User: The target is a centromere-binding protein ParB C-terminal domain-containing protein from Actinomycetes: MTGHTPPQDVQHAAQRALSWIDEGKAGKGFTDTGRNRAKELAEGAEVPLEHIHKMRQYFARHTVDRDAEGFHHGENGYPTPGRVAWDAWGGDPGETWANREKFDDAD

The starting design is an 87-residue minibinder: LKLLKISKYTFTDSDSDDKDGSASEEYKYGNVTVTLVTNKKKKYSFALVDVNGRRLVYLFPKTGDETFERAKKQFNEAKDEISKKLQ

Folding the sequences together gives this model.
């Protein structure tokens, strides 16, 4: 099984999310899958291509959360539950990483 | 740029999460990727369109019953408007 090491900025986003999760800032809809993804990314574990493709789908499904007040640093209510989950999946760096062409498996 | 009806695209992936109510279906044609997203709990749907490194989020009008069949229809109805926004 081929694994891919997440870049450090992806690891840092996930670490921030784990800290927020420990503080009780995750929303009711936050899943065990999201928690496990944050742990995997935060420790810099090698990530299988299947999980990278799941990251792509997560960011696509939740892209509208970026529009909520408090999603971005400096906004009232930061971090929103949506931001906590976003960073658990690797945050903006994770979205950039997961969408690199080298991960475009044709099948 | 002229987007095609969704029936011309190849389905390439899907995902869902029962706890947060979100689901997605991914479609590709050439250098265009259309991802249809529904959320049954938050009652919204949208298209995410990626072309040559550009990404557009297009929210569909709410219908109260957010399904992929409805999202496909809404994408087809909006594709010319979406094409203009991508220019």
């Amino acid at each position: 099984m081929t694994g891919h090491t997440p870049p450090q900025d992806v690891q840092h986003a996930a670490q921030r999310a784990l800290s927020w999760i420990d503080e009780g800032k995750a929303g009711k809809g936050f899943t065990d899958t999201g928690r496990n993804r944050a742990k995997e990314l935060a420790e810099g574990a090698e990530v299988p291509l299947e999980h990278i493709h799941k990251m792509r789908q997560y960011f696509a499904r939740h892209t509208v959360d970026r529009d909520a007040e408090g999603f971005h640093h400096g906004e009232n209510g930061y971090p929103t539950p949506g931001r906590v989950a976003w960073d658990a999946w690797g945050g903006d760096p994770g979205e950039t990483w997961a969408n690199r062409e080298k991960f475009d498996d044709a099948d | 740029l002229k987007l095609l009806k969704i029936s011309k695209y190849t389905f390439t992936d899907s995902d869902s999460d029962d706890k947060d109510g979100s689901a997605s279906e991914e479609y590709k044609y050439g250098n265009v990727t259309v991802t249809l997203v529904t959320n049954k709990k938050k009652k919204y749907s949208f298209a995410l369109v990626d072309v040559n490194g550009r990404r557009l989020v297009y929210l569909f009008p709410k219908t109260g019953d957010e399904t992929f069949e409805r999202a496909k229809k809404q994408f087809n109805e909006a594709k010319d408007e979406i094409s203009k926004k991508l220019q």

How does it sit on the target?

Reply: It lays a sheet across a mostly helical surface. Binder D15, S22, S24 and V37 surround target R61, with D15 forming salt bridges to both R61 and target K54. Binder D13, S24 and E26 meet target Q57, while binder Y44, F46, L48 and V57 cover the patch formed by target A60, T63 and V64. All structures and changes in binding described here are predictions, not measurements.

User: Binder R55, on the fifth strand, forms a salt bridge with target E95. What does R55→Q do?

Reply: It is predicted to bind far worse than the starting design, which remains the baseline. No reliable placement on the target emerges, plausibly because neutral glutamine cannot replace the charge pairing.

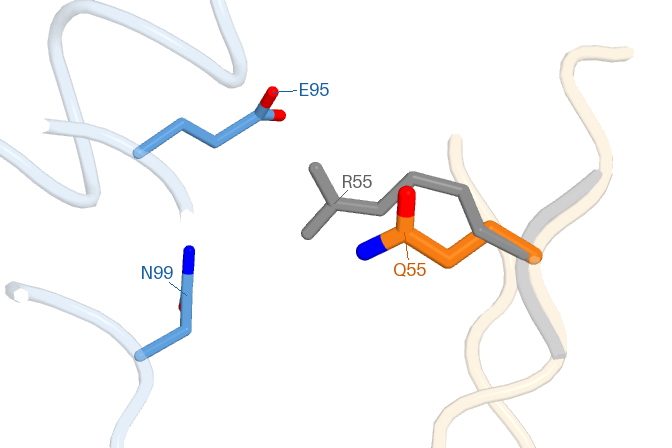
R55→Q is overlaid on the earlier pose, with the old side chain gray, the new one orange, and target E95 and N99 blue. These views use one predicted model apiece and draw its polar contacts as dashes; the description keeps to bonds found in a majority of the models.

User: What about R55→W at that same salt bridge?

Reply: The calculation strongly disfavors it and finds no convincing pose. Neither a polar amide nor a large ring replaces arginine, which suggests that its charge and reach matter.

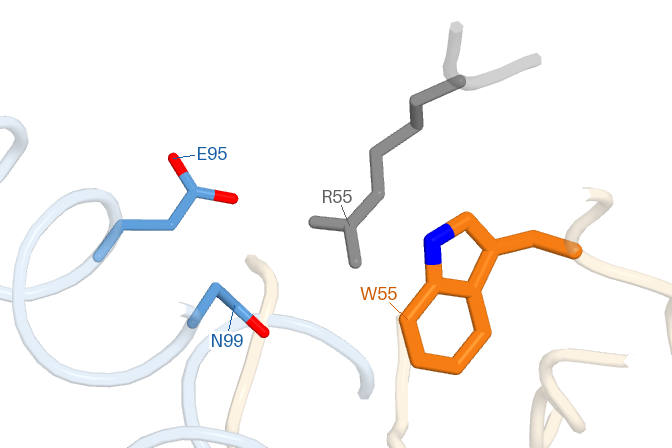
R55→W is overlaid on the earlier pose beside target E95 and N99.

User: Binder A23, on the second strand, only grazes target R61. How does A23→V fare?

Reply: It underperforms badly in silico, with no dependable binding arrangement. So faint a contact does not explain this, though branched valine may crowd the binder's own structure.

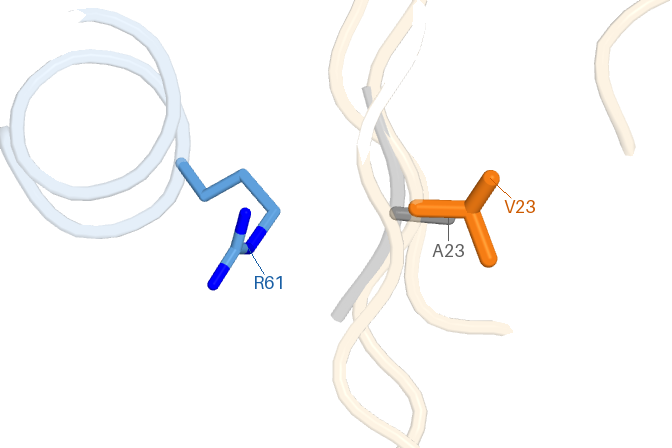
A23→V is superimposed on the earlier pose near target R61.

User: Binder K19, in a loop, rests against target G29 and T31 and hydrogen-bonds to the backbone of target F30. What happens with K19→L?

Reply: The substitution is predicted to be harmless but brings no gain, so K19 stays. Leucine merely brushes target T31, implying that the lysine's contacts are dispensable.

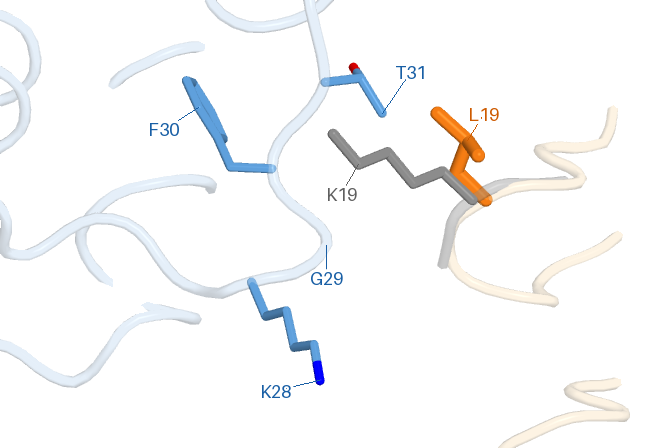
K19→L is shown with target K28, G29, F30 and T31.

User: Binder R70 sits in the helix, without lasting target contact. What about R70→M?

Reply: This variant is predicted to bind better and becomes the baseline. Methionine makes no lasting contact either. Elsewhere, binder K42 loses its salt bridge to target D65, and binder V57 leaves target T63. The contacts do not explain the gain.

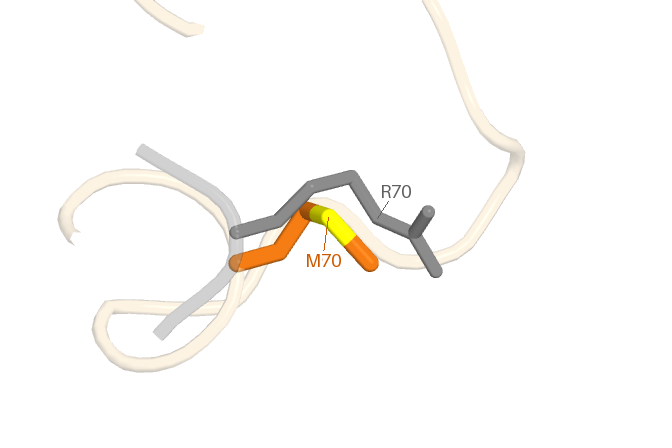
R70→M is shown with no target residue close enough to draw.

User: Binder V37, on the third strand, lies against target R61. How does V37→L compare?

Reply: It is predicted to bind much worse than the new baseline and cannot be placed reliably. Leucine is longer and less suited to strands, so it may spoil a close fit.

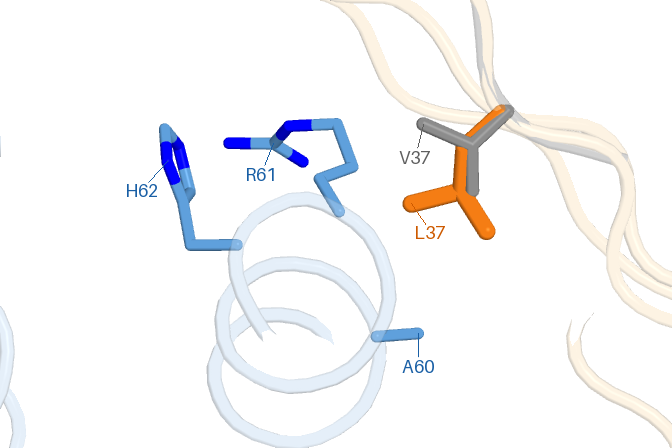
V37→L is laid onto the earlier pose with target A60, R61 and H62.

User: Binder K28, on the second strand, sits near the similarly charged target R56. What does K28→R do?

Reply: It outperforms the baseline in silico and is carried forward with R70→M. Arginine remains near target R56 but adds a salt bridge to target D104. Its longer reach and broader charged group probably allow a pairing that offsets the repulsion.

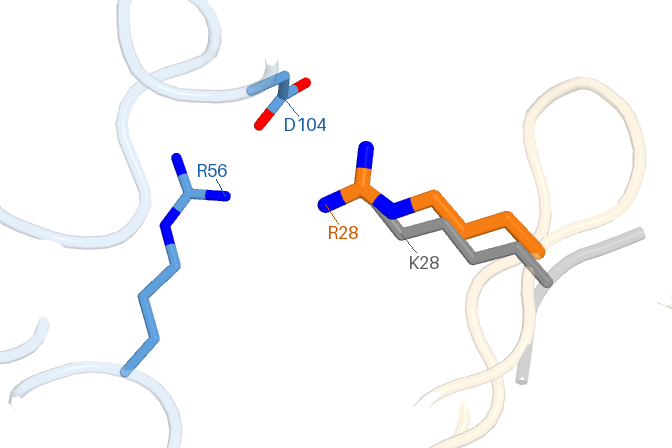
K28→R is shown with target R56 and D104.

User: Binder D15, on the first strand, pairs with target K54 and R61 and touches target Q57. What about D15→E?

Reply: The substitution is predicted to be very harmful, leaving no trustworthy pose. The charge is unchanged, so the extra methylene likely puts the carboxylate out of position between its partners.

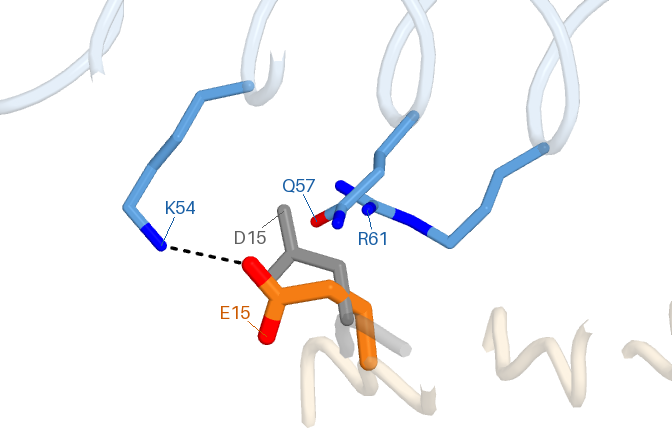
D15→E is shown with target K54, Q57 and R61.

User: Binder S22, on the second strand, leans on target R61 and hydrogen-bonds to it. How does S22→W do?

Reply: It is heavily disfavored by the calculation, and its placement is uncertain. Tryptophan removes the hydroxyl and probably needs more room than this spot offers.

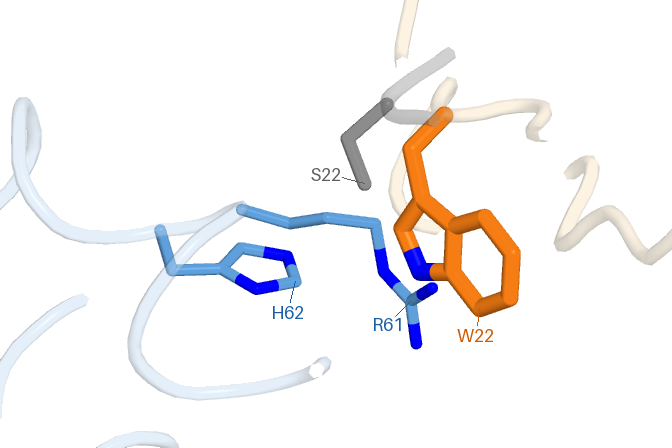
S22→W appears beside target R61 and H62.

User: Binder E26, on that same strand, has only a glancing contact with target Q57 in this baseline. What happens with E26→Y?

Reply: Predicted binding is far worse, with no well-defined pose. The old contact explains little, although adding a bulky ring or losing negative charge near a basic surface could be responsible.

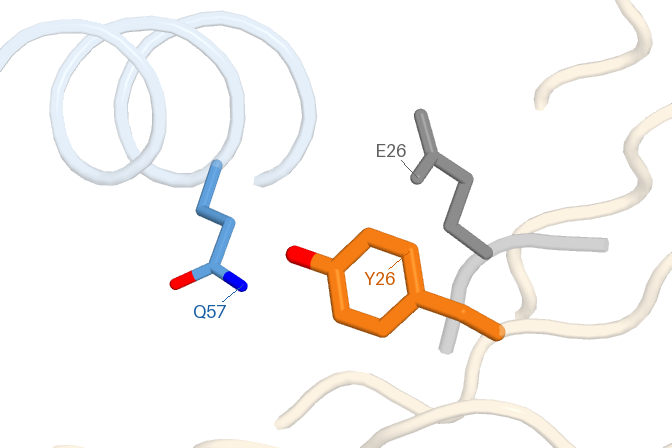
E26→Y is shown with target Q57.

User: Back at binder A23, which skims target R61, what does A23→Y do?

Reply: It underperforms by a wide margin in silico. Tyrosine still only skims R61, while binder D13 loses contact with target Q57 and binder R28 loses its bridge to target D104. As with valine, added bulk may distort the sheet.

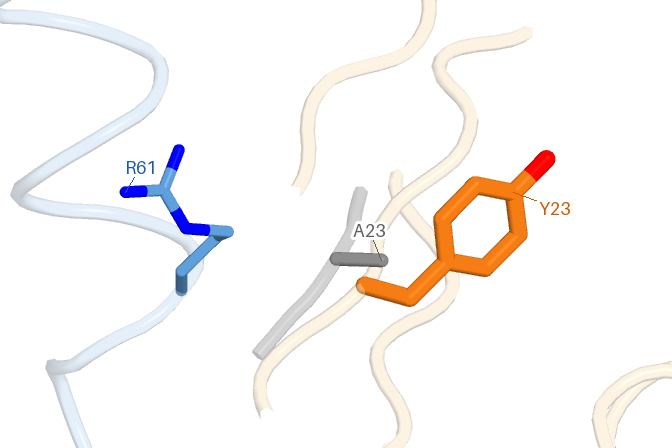
A23→Y is shown with target R61.

User: Binder R55 still pairs with target E95. How does R55→W fare on the R70→M + K28→R baseline?

Reply: It is again predicted to bind far worse, without a credible pose. The retained substitutions apparently cannot compensate for losing this salt bridge.

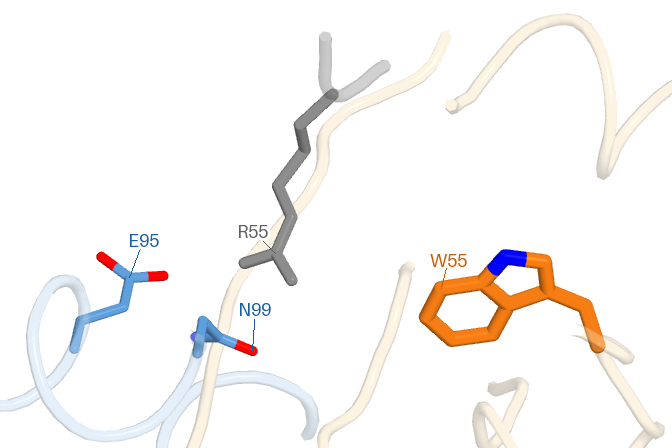
R55→W is superimposed on the baseline pose near target E95 and N99.

User: And A23→V on this baseline, where the binder's alanine lightly touches target R61?

Reply: The calculation strongly disfavors it here too, yielding no settled placement. Both larger residues tried at this position point to a need for a small side chain.

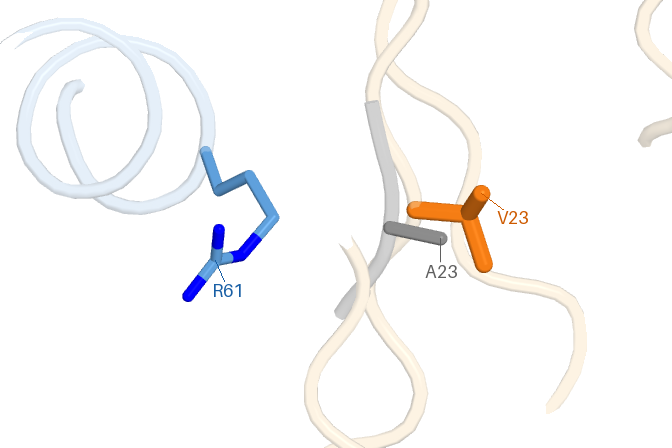
A23→V appears near target R61.

User: Binder D13, on the first strand, rests against target Q57. What about D13→H?

Reply: It is predicted to be highly harmful, and no clear pose emerges. The ring may fit poorly against Q57, or the acid may be needed to complement nearby positive charge.

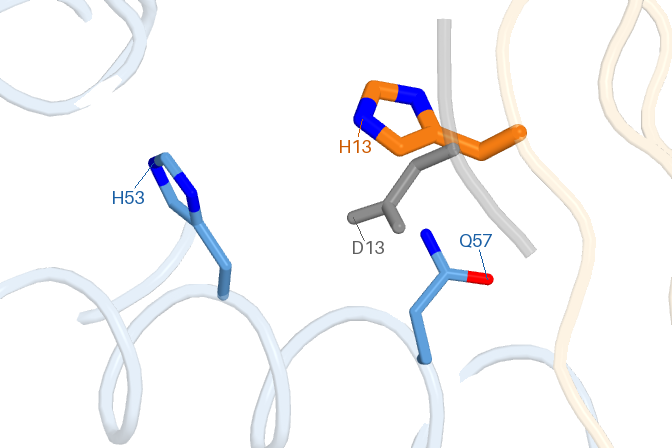
D13→H is shown with target H53 and Q57.

User: Binder D20 hydrogen-bonds from a loop to target H62. What does D20→S do?

Reply: This variant falls far below the baseline in silico and lacks a reliable pose. Serine can form hydrogen bonds, but it may lack the reach or charge to hold this one.

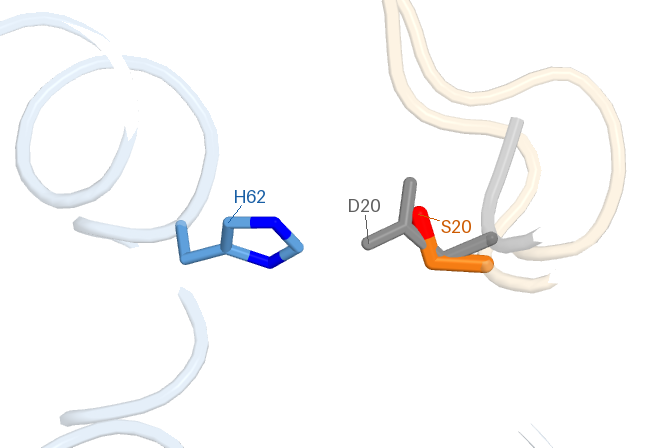
D20→S is shown with target H62.

User: Binder K5 is a loop residue with no persistent target contact. How does K5→P fare?

Reply: It is favored by the calculation and joins the baseline. Proline makes no persistent contact either, so the effect seems indirect, perhaps through a stiffer loop.

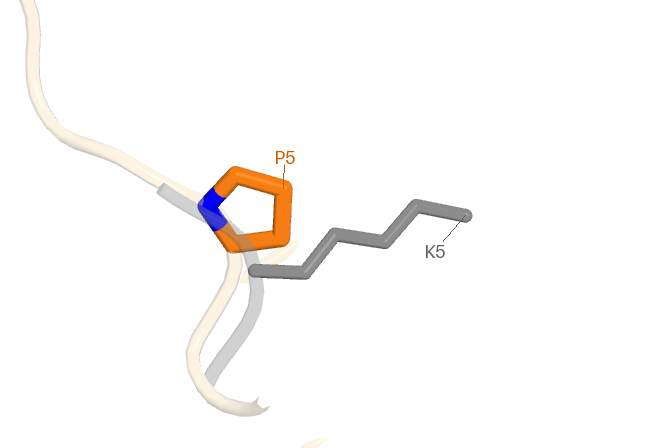
K5→P is shown with no target residue within drawing range.

User: The binder's own T63, also in a loop, does not steadily engage the target. What about T63→A?

Reply: Predicted binding is about the same, and the baseline keeps threonine. Alanine is equally unengaged, suggesting that this side chain contributes little to the interface.

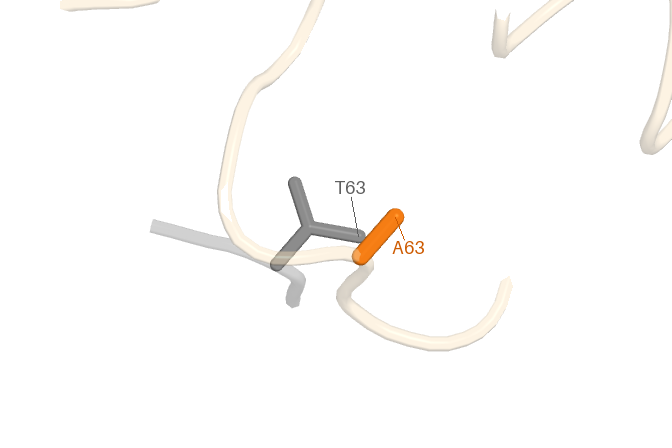
Binder T63→A is shown with no target residue near enough to include.

User: Binder E69, in the helix, has no stable target contact. What does E69→A do?

Reply: It is predicted to be harmless, with no advantage, and is not kept. Alanine also stays off the interface, which probably explains the indifference.

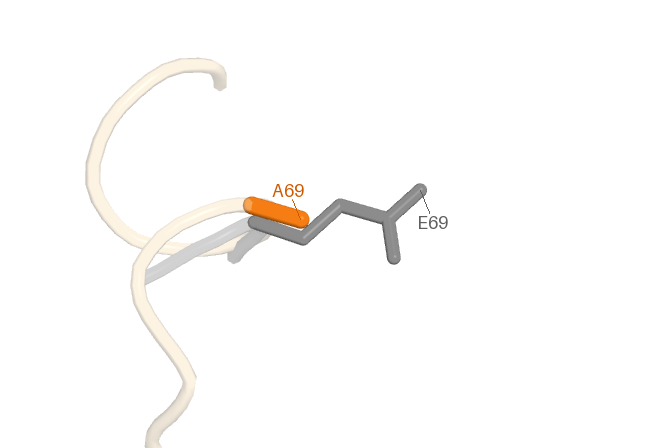
E69→A is shown with no target residue close enough to appear.

User: Which design comes out best, and what does this target want from a binder?

Reply: The best carries K5→P + K28→R + R70→M: LKLLPISKYTFTDSDSDDKDGSASEEYRYGNVTVTLVTNKKKKYSFALVDVNGRRLVYLFPKTGDETFEMAKKQFNEAKDEISKKLQ

It is predicted to bind far better than the starting design, with a confidently modelled interface.

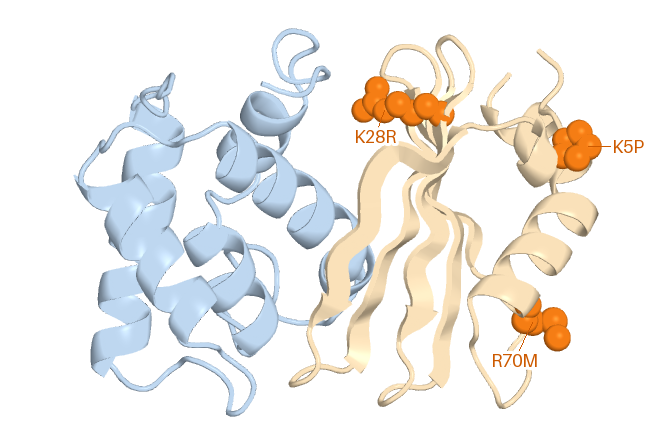
The whole final complex shows the target in pale blue and the binder in pale orange, with side chains that differ from the start as orange spheres.

The predictions favor a sheet that fits closely around target R61 and Q57. On the binder, that means short acids at D13 and D15, a small hydroxyl at S22 and compact valine at V37, with D20 reaching target H62. They also favor binder arginines at 55 and 28, pairing with target E95 and D104 respectively.

Binder S24 and E26 hydrogen-bond to target Q57, binder T35 and L48 cover target A60, and the binder aromatics Y44 and F46 cover the patch at target T63 and V64. Of these, only E26 is tested by substitution, so the others' preferences remain open.

The calculations argue against enlarging binder S22, A23 or V37, lengthening D15 even with its charge intact, or trading away the charged residues at 13, 20, 26 and 55. Binder K19, T63 and E69 tolerate the substitutions tried. Away from the interface, proline at 5 and methionine at 70 are favored, for reasons the contacts do not reveal.